The target was type-4 uracil-DNA glycosylase from Bacteria candidate phyla.

Target sequence: MTKEQALNEVAKRIGACEKCKFEPNQNPVPGEGNPDAQIIFVGEAPGKKENETGRPFVGAAGKFLAEMLNSIGLEREDVFIANCLKYQPPGNRDPLPEEIAFQLPFLKKQIAIIRPKLICFLGRHALHALLPDETRPISVLHGVLIWQQQLSAISRQQSAMPEAESSKLTAGRQAYLPLYHPAAALYNGGMRQTLLDDFAKIPGYMDEIYERHGSK

Starting minibinder sequence: SIEEKIEKLKDLKSTYQIGTRQFSNFVMEDFAYRGEEVTPEEILKFLNELAEMPENYLQQAEDIINE

Computed backbone of the complex, before any changes:
Amino acid sequence: MTKEQALNEVAKRIGACEKCKFEPNQNPVPGEGNPDAQIIFVGEAPGKKENETGRPFVGAAGKFLAEMLNSIGLEREDVFIANCLKYQPPGNRDPLPEEIAFQLPFLKKQIAIIRPKLICFLGRHALHALLPDETRPISVLHGVLIWQQQLSAISRQQSAMPEAESSKLTAGRQAYLPLYHPAAALYNGGMRQTLLDDFAKIPGYMDEIYERHGSK
Amino acid sequence: SIEEKIEKLKDLKSTYQIGTRQFSNFVMEDFAYRGEEVTPEEILKFLNELAEMPENYLQQAEDIINE
């Protein structure tokens, strides 16, 4: 099964998830982009325009996201864009932790299919959903590259395997980059500049990521 | 048309709701994390920034109405 076919199967399951909907007749917003993307952007939830179109980040915040991508030589089609929730919450309210937890398996499956080198969080909900043990807030972590060890490697460290071999297996880590949500910049020029400055770090971080994987 | 203006106003309202929520949420989370290190000056700055957002929203709404 190709990555594109596997992602289409996830999208079909999202569309069939009646329990995921907050209101009747909502359009699913599975995510979109390059199935082979090196970078995935993970936001919080669909808004009004996203629900209308079935596409992520196409409203005002999405237009700013596209602008930031262009500023580093990328287009939407070069990356993958998704949200923690696949359906719009009523009144654009914050998602509840249980709502995120219920839909998060879809996002985790998409990430497992794409296998990106870098996962960018757009806002605090994505950060805390995918890194639940991280207690530091987005205000501290924005623009800072984070490496997380995989949980399966921790289980392997407690097996009968020699410690040195377990240590090699735990070296497989995922790179993350927390970023403020683009919507926060729509009414605040200082936030706009902060996001632009953080985005400008991505090419250098990608060089660092490729060097680390090449050294491995 | 009036229908087009109404739709633009609905889009503006949705954008404003999301933008103000995102901004206030991360500032509030920061204040909760820093606790007693937060200064009165920082709190006042936040309140002033919040007070300016409705003015920007109303100006954008007025621009749509007057097209």

All structures were computer models, and every effect on binding was predicted from them rather than measured.

## Variant 1: F26I

The change F26I was predicted to be strongly deleterious relative to the starting design, which served as the template. Phe26, on helix 1 of the binder, had rested against the target's Tyr180, Ala184 and Met191. The variant could not be placed reliably on the target, so its contacts were unknown. The shorter, branched isoleucine probably covered less of this hydrophobic patch, a loss that this template apparently could not absorb.

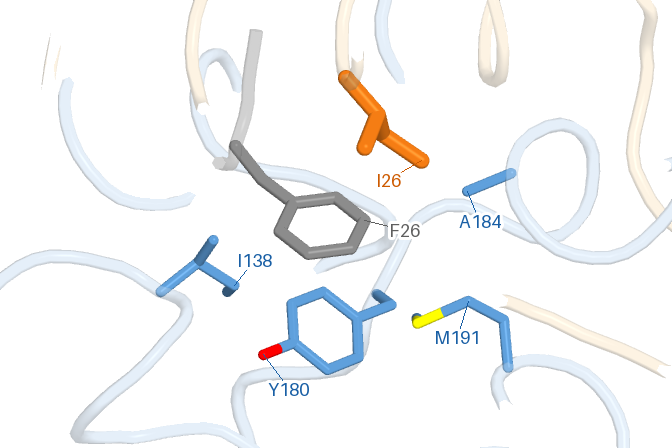
F26I laid onto the template's pose, with the old side chain in gray, the new one in orange, and target residues Ile138, Tyr180, Ala184 and Met191 in blue. Each close-up shows one of several predicted models, with close polar atoms joined by dashes; the text counts only contacts that most of the models share.

## Variant 2: Q22N

Q22N came out far behind in the prediction. The binder's Gln22, on helix 1, had formed a hydrogen bond with target Glu44 while lying against His181 and Ala184. Asparagine retains the amide but is a methylene shorter. No dependable complex emerged, suggesting that the amide needed glutamine's reach.

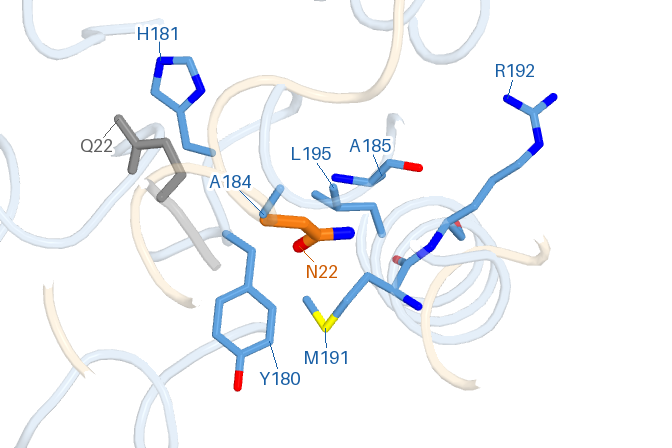
Q22N overlaid on the template's pose, with target residues including His181 and Ala184.

## Variant 3: D11W

With D11W, the design fell far behind the template in the prediction. Asp11, on helix 1, had made salt bridges with the target's Lys48 and Lys49, despite the like charge of Glu52 nearby. Tryptophan offered these lysines a bulky, uncharged ring in place of a carboxylate. The binding mode became uncertain, and either the lost charge or the added bulk could have been responsible.

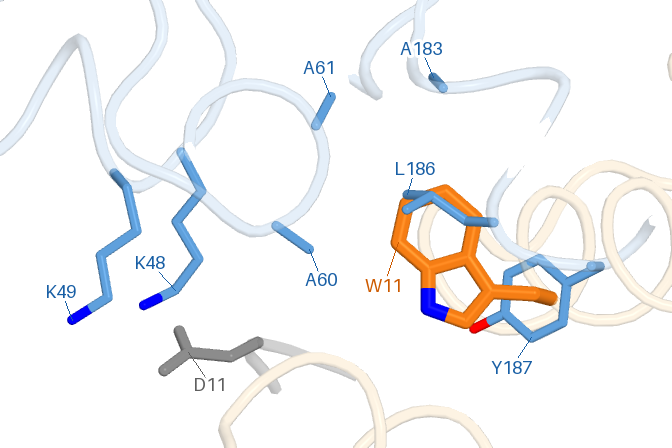
D11W in the template's pose, with target residues including Lys48 and Lys49.

## Variant 4: R21T

R21T was predicted to be highly deleterious. From helix 1, Arg21 had formed salt bridges with target Glu44 and Asp94, donated a hydrogen bond to the backbone of Asn92, and lain along Arg93 and Asp94. The variant found no convincing position. A short, neutral threonine presumably could neither span these target loops nor complement their acidic groups.

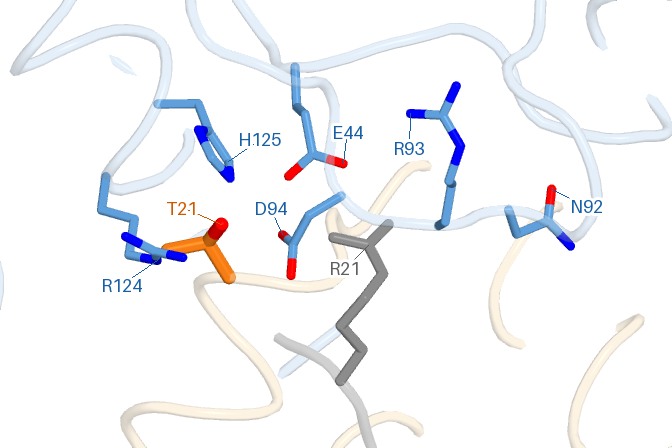
R21T laid onto the template's pose, with target residues including Glu44, Asn92, Arg93 and Asp94.

## Variant 5: F23N

The prediction put F23N far behind the template. Phe23, on helix 1, had leaned on the target's Met191, a favorable kind of pairing between an aromatic ring and a flexible, sulfur-containing side chain. The small, polar asparagine was probably a poor partner for methionine, although the modelled complex was too uncertain to show this.

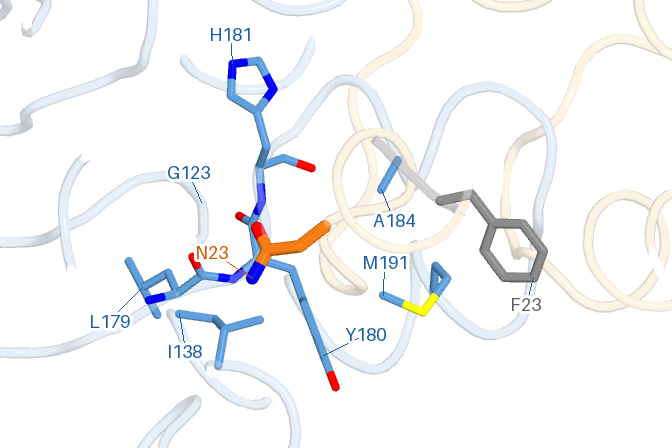
F23N superimposed on the template's pose, with target residues including Ala184 and Met191.

## Variant 6: E7R

The charge reversal E7R was predicted to be neutral. Near the start of helix 1, Glu7 had made a salt bridge with target Lys48 but also sat close to the acidic Glu52. Arg7 gave up both and lay near another like charge, target Lys49, against which the binder's Asp11 now packed. Attraction and repulsion may have roughly cancelled at this patch of mixed charge. The template kept Glu7.

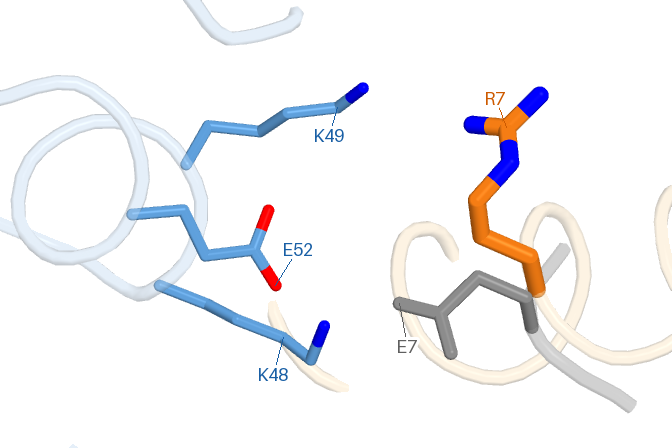
E7R with target residues Lys48, Lys49 and Glu52.

## Variant 7: R21H

R21H came out far behind in the prediction. The salt bridges from the binder's Arg21 to target Glu44 and Asp94 had used a long side chain with a stable positive charge. Histidine can form hydrogen bonds, but it is shorter and mostly uncharged at neutral pH, which may explain why no well-defined complex was obtained.

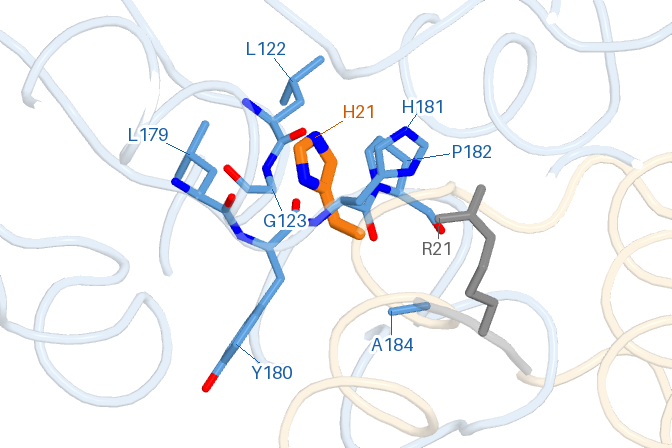
R21H in the template's pose, with target residues including Tyr180, His181 and Pro182.

## Variant 8: T15D

T15D was predicted to be strongly beneficial. On helix 1, Thr15 had touched the target's Tyr187, whereas Asp15 lay against Ala60. Elsewhere, binder Gln22 gained contact with target Ala183, and binder Phe23 with target Asn188. Farther along the helix, Glu29 lost its salt bridge to target Arg124, and Tyr33 its contact with target Arg136.

The new carboxylate formed no salt bridge, so charge pairing did not readily explain the large gain. The scattered differences suggested that the helix had settled slightly differently on the target. This variant became the template.

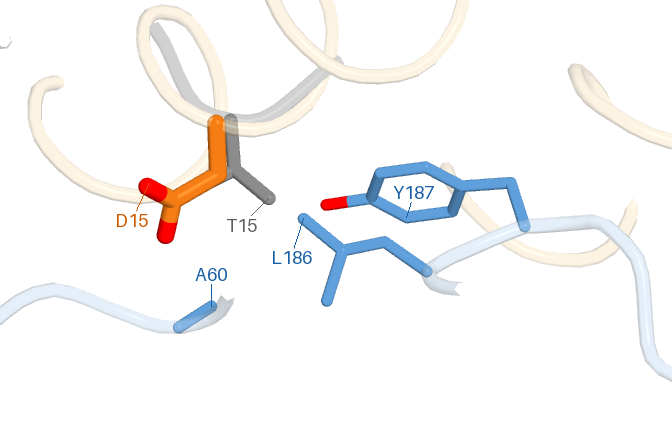
T15D with target residues Ala60, Leu186 and Tyr187.

## Variant 9: E29W

Against the new template, E29W was predicted to be severely deleterious. Even without its salt bridge, the binder's Glu29 had packed against target Arg124 and Pro137 and hydrogen-bonded to His128. The variant had no trustworthy placement. A rigid indole may have been too large for this site, and it could not accept a hydrogen bond as the carboxylate had.

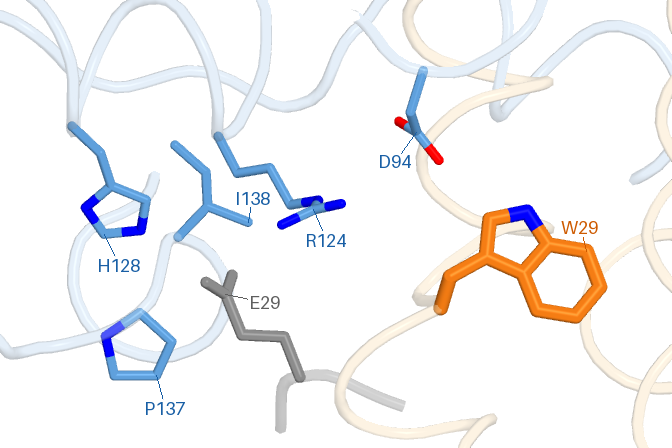
E29W overlaid on the template's pose, with target residues including Arg124, His128 and Pro137.

## Variant 10: F26I with Asp15 present

Made in the template carrying Asp15, F26I was predicted to be neutral. Ile26 kept the contact with target Tyr180 but lost those with Ala184 and Met191, while the binder's Glu29 regained its salt bridge to target Arg124. The same change had been very costly in the starting design, so Asp15 seemed to have made the interface more tolerant of reduced hydrophobic packing. The template retained Phe26.

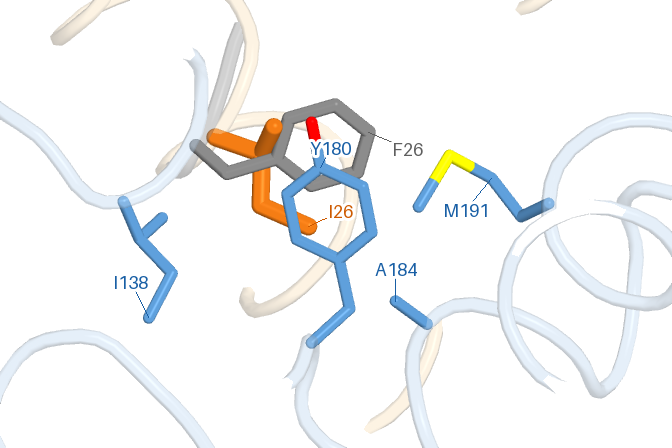
F26I with target residues Ile138, Tyr180, Ala184 and Met191.

## Variant 11: R21Y

R21Y finished far behind the template in the prediction. Tyrosine offered much of arginine's size and a hydroxyl for hydrogen bonding, but no positive charge for the target's Glu44 and Asp94. The binder's position was left unresolved, suggesting that a large polar side chain was not enough to replace Arg21.

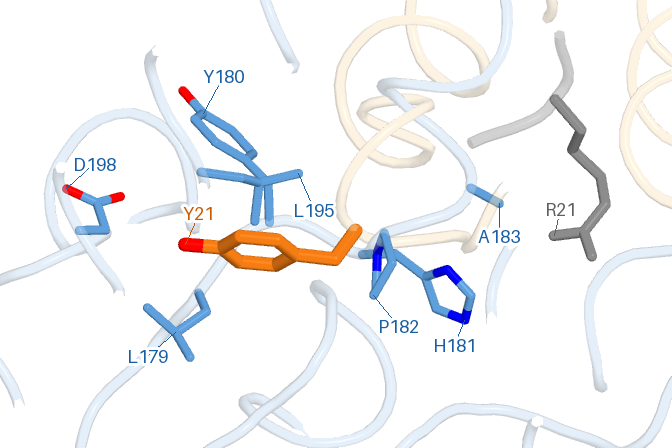
R21Y laid onto the template's pose, with target residues including Tyr180, His181 and Ala183.

## Variant 12: R21K

The change R21K was predicted to be strongly deleterious. Lysine preserved the positive charge, yet it too gave no reliable complex. Arginine's flat guanidinium group donates hydrogen bonds in several directions, and lysine's compact amino group probably could not engage target Glu44, Asp94 and the Asn92 backbone together. Taken with the threonine, histidine and tyrosine variants, this pointed to a need for both charge and shape.

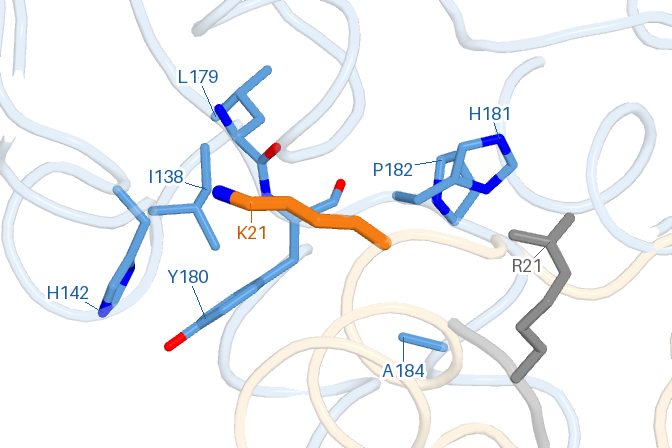
R21K in the template's pose, with target residues including Tyr180, His181 and Ala184.

## Variant 13: E49D

E49D came out level with the template in the prediction and was not carried forward. Glu49, on the binder's helix 2, had only grazed the target's Asn188, and Asp49 did the same. With the charge conserved and the contact so marginal, side-chain length appeared to matter little.

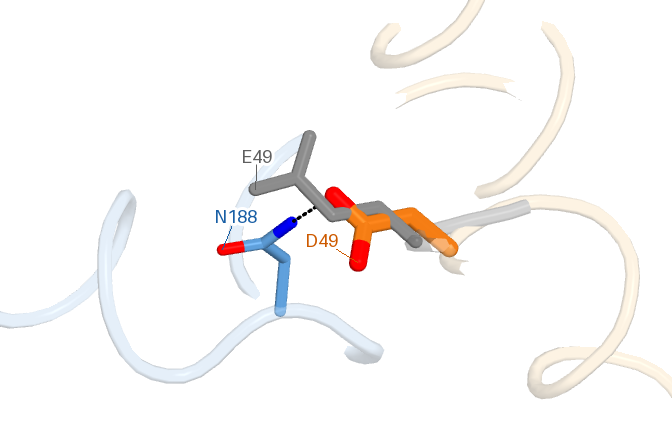
E49D with target residue Asn188.

## Variant 14: Q22T

Q22T was predicted to be deleterious by a wide margin. In the template, Gln22 had hydrogen-bonded to target Glu44 and fitted against His181, Ala183 and Ala184. No clear binding mode remained with threonine. Like asparagine, it is polar but short, so both results were consistent with a requirement for reach. Its branching may also have been unfavorable within the helix.

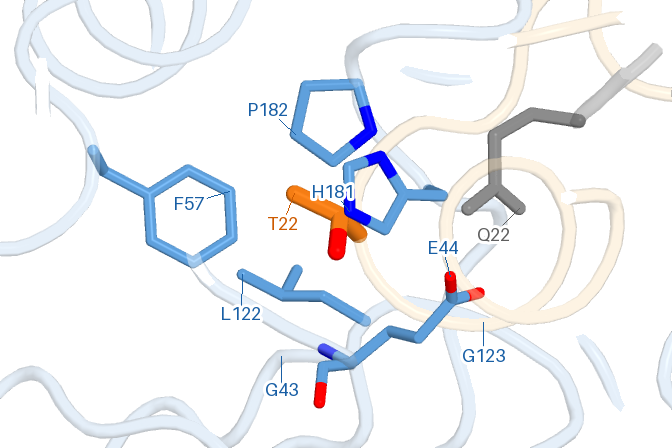
Q22T superimposed on the template's pose, with target residues including Glu44 and His181.

## Variant 15: K10E

The predicted effect of K10E was neutral, and the template stayed as it was. Lys10, on helix 1, had lain alongside the target's Lys48, whereas Glu10 scarcely reached it. Although the charges were now complementary, no salt bridge formed, which may be why the reversal brought no advantage.

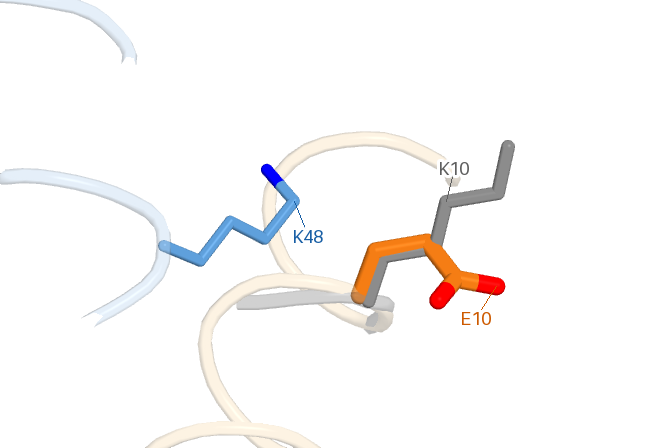
K10E with target residue Lys48.

## Variant 16: S14D

S14D came out far behind in the prediction. The binder's Ser14 had nestled against target Lys48 and formed a hydrogen bond with Asn92. The variant could not be positioned with any certainty. Despite the nearby lysine, a larger, charged group may have crowded the site or disrupted the hydrogen bond. Aspartate thus had opposite effects at the adjacent positions 14 and 15, which point in different directions from helix 1.

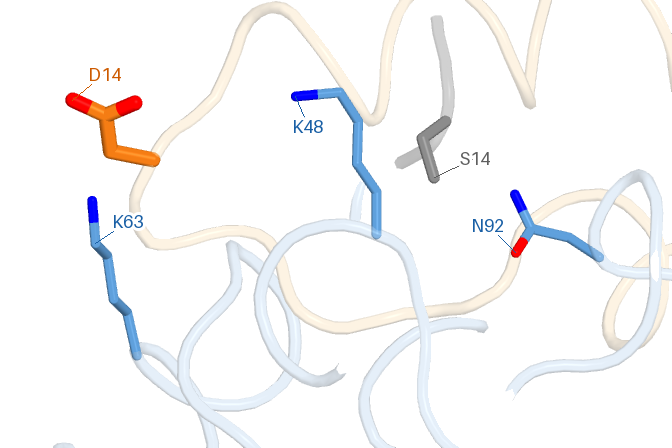
S14D overlaid on the template's pose, with target residues Lys48, Lys63 and Asn92.

## Variant 17: N56K

N56K came out ahead in the prediction and was adopted into the template. On helix 2, Lys56 rested against the target's Tyr187, as Asn56 had. The binder's Gln60, a turn away, now also packed against Tyr187 and hydrogen-bonded to it, and binder Tyr33 recovered its contact with target Arg136. Since lysine made no salt bridge to the target, the benefit may have come from its long, helix-favoring side chain helping to seat helix 2 around Tyr187.

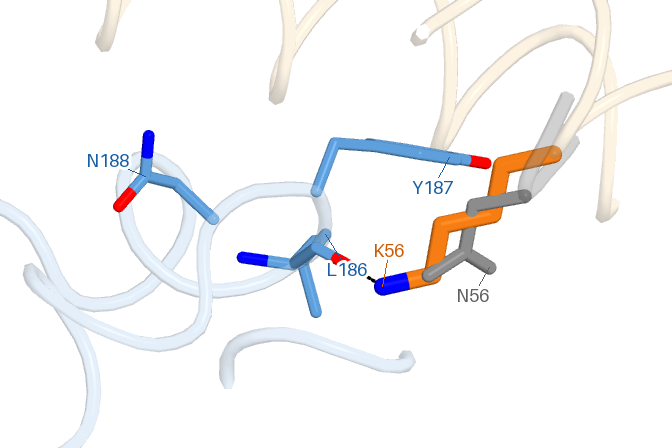
N56K with target residues Leu186, Tyr187 and Asn188.

## The resulting design and the target's preferences

The best design combined T15D and N56K, and came out far ahead of the starting design in the prediction.

Final sequence: SIEEKIEKLKDLKSDYQIGTRQFSNFVMEDFAYRGEEVTPEEILKFLNELAEMPEKYLQQAEDIINE

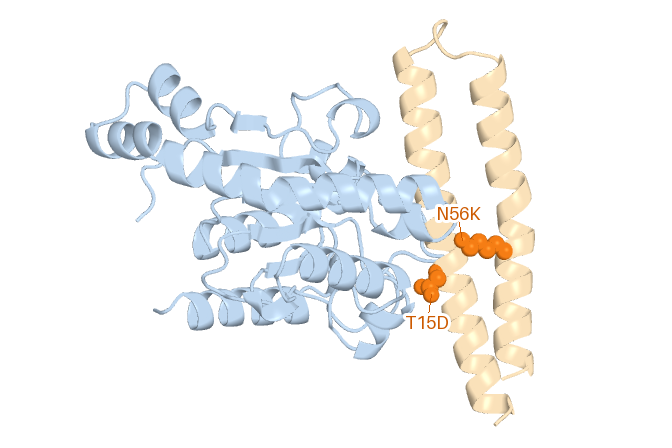
The whole final complex, with the target in pale blue, the binder in pale orange, and the side chains changed by T15D and N56K as orange spheres.

The predictions favored a binder whose first helix presented a precise polar center: arginine at 21 for the target's Glu44, Asp94 and Asn92 backbone, and glutamine at 22 to reach Glu44. Earlier in that helix, they favored aspartate at 11 for target Lys48 and Lys49, a small serine at 14 for Asn92, and aspartate over threonine at 15, beside Ala60. Beyond the center, phenylalanines at 23 and 26 covered the target's Met191, Tyr180 and Ala184, and glutamate at 29 lay against Arg124 and Pro137. On helix 2, lysine was preferred to asparagine at 56, where it joined the binder's Tyr16, Met53 and Gln60 around target Tyr187.

The predictions argued against replacing the binder's Arg21 or shortening Gln22, even conservatively, and against tryptophan at 11 or 29, aspartate at 14 and asparagine at 23. Isoleucine at 26 was tolerated only with Asp15 present. Positions 7, 10 and 49 accepted the changes tried with little predicted effect on binding, and appeared to offer the most freedom.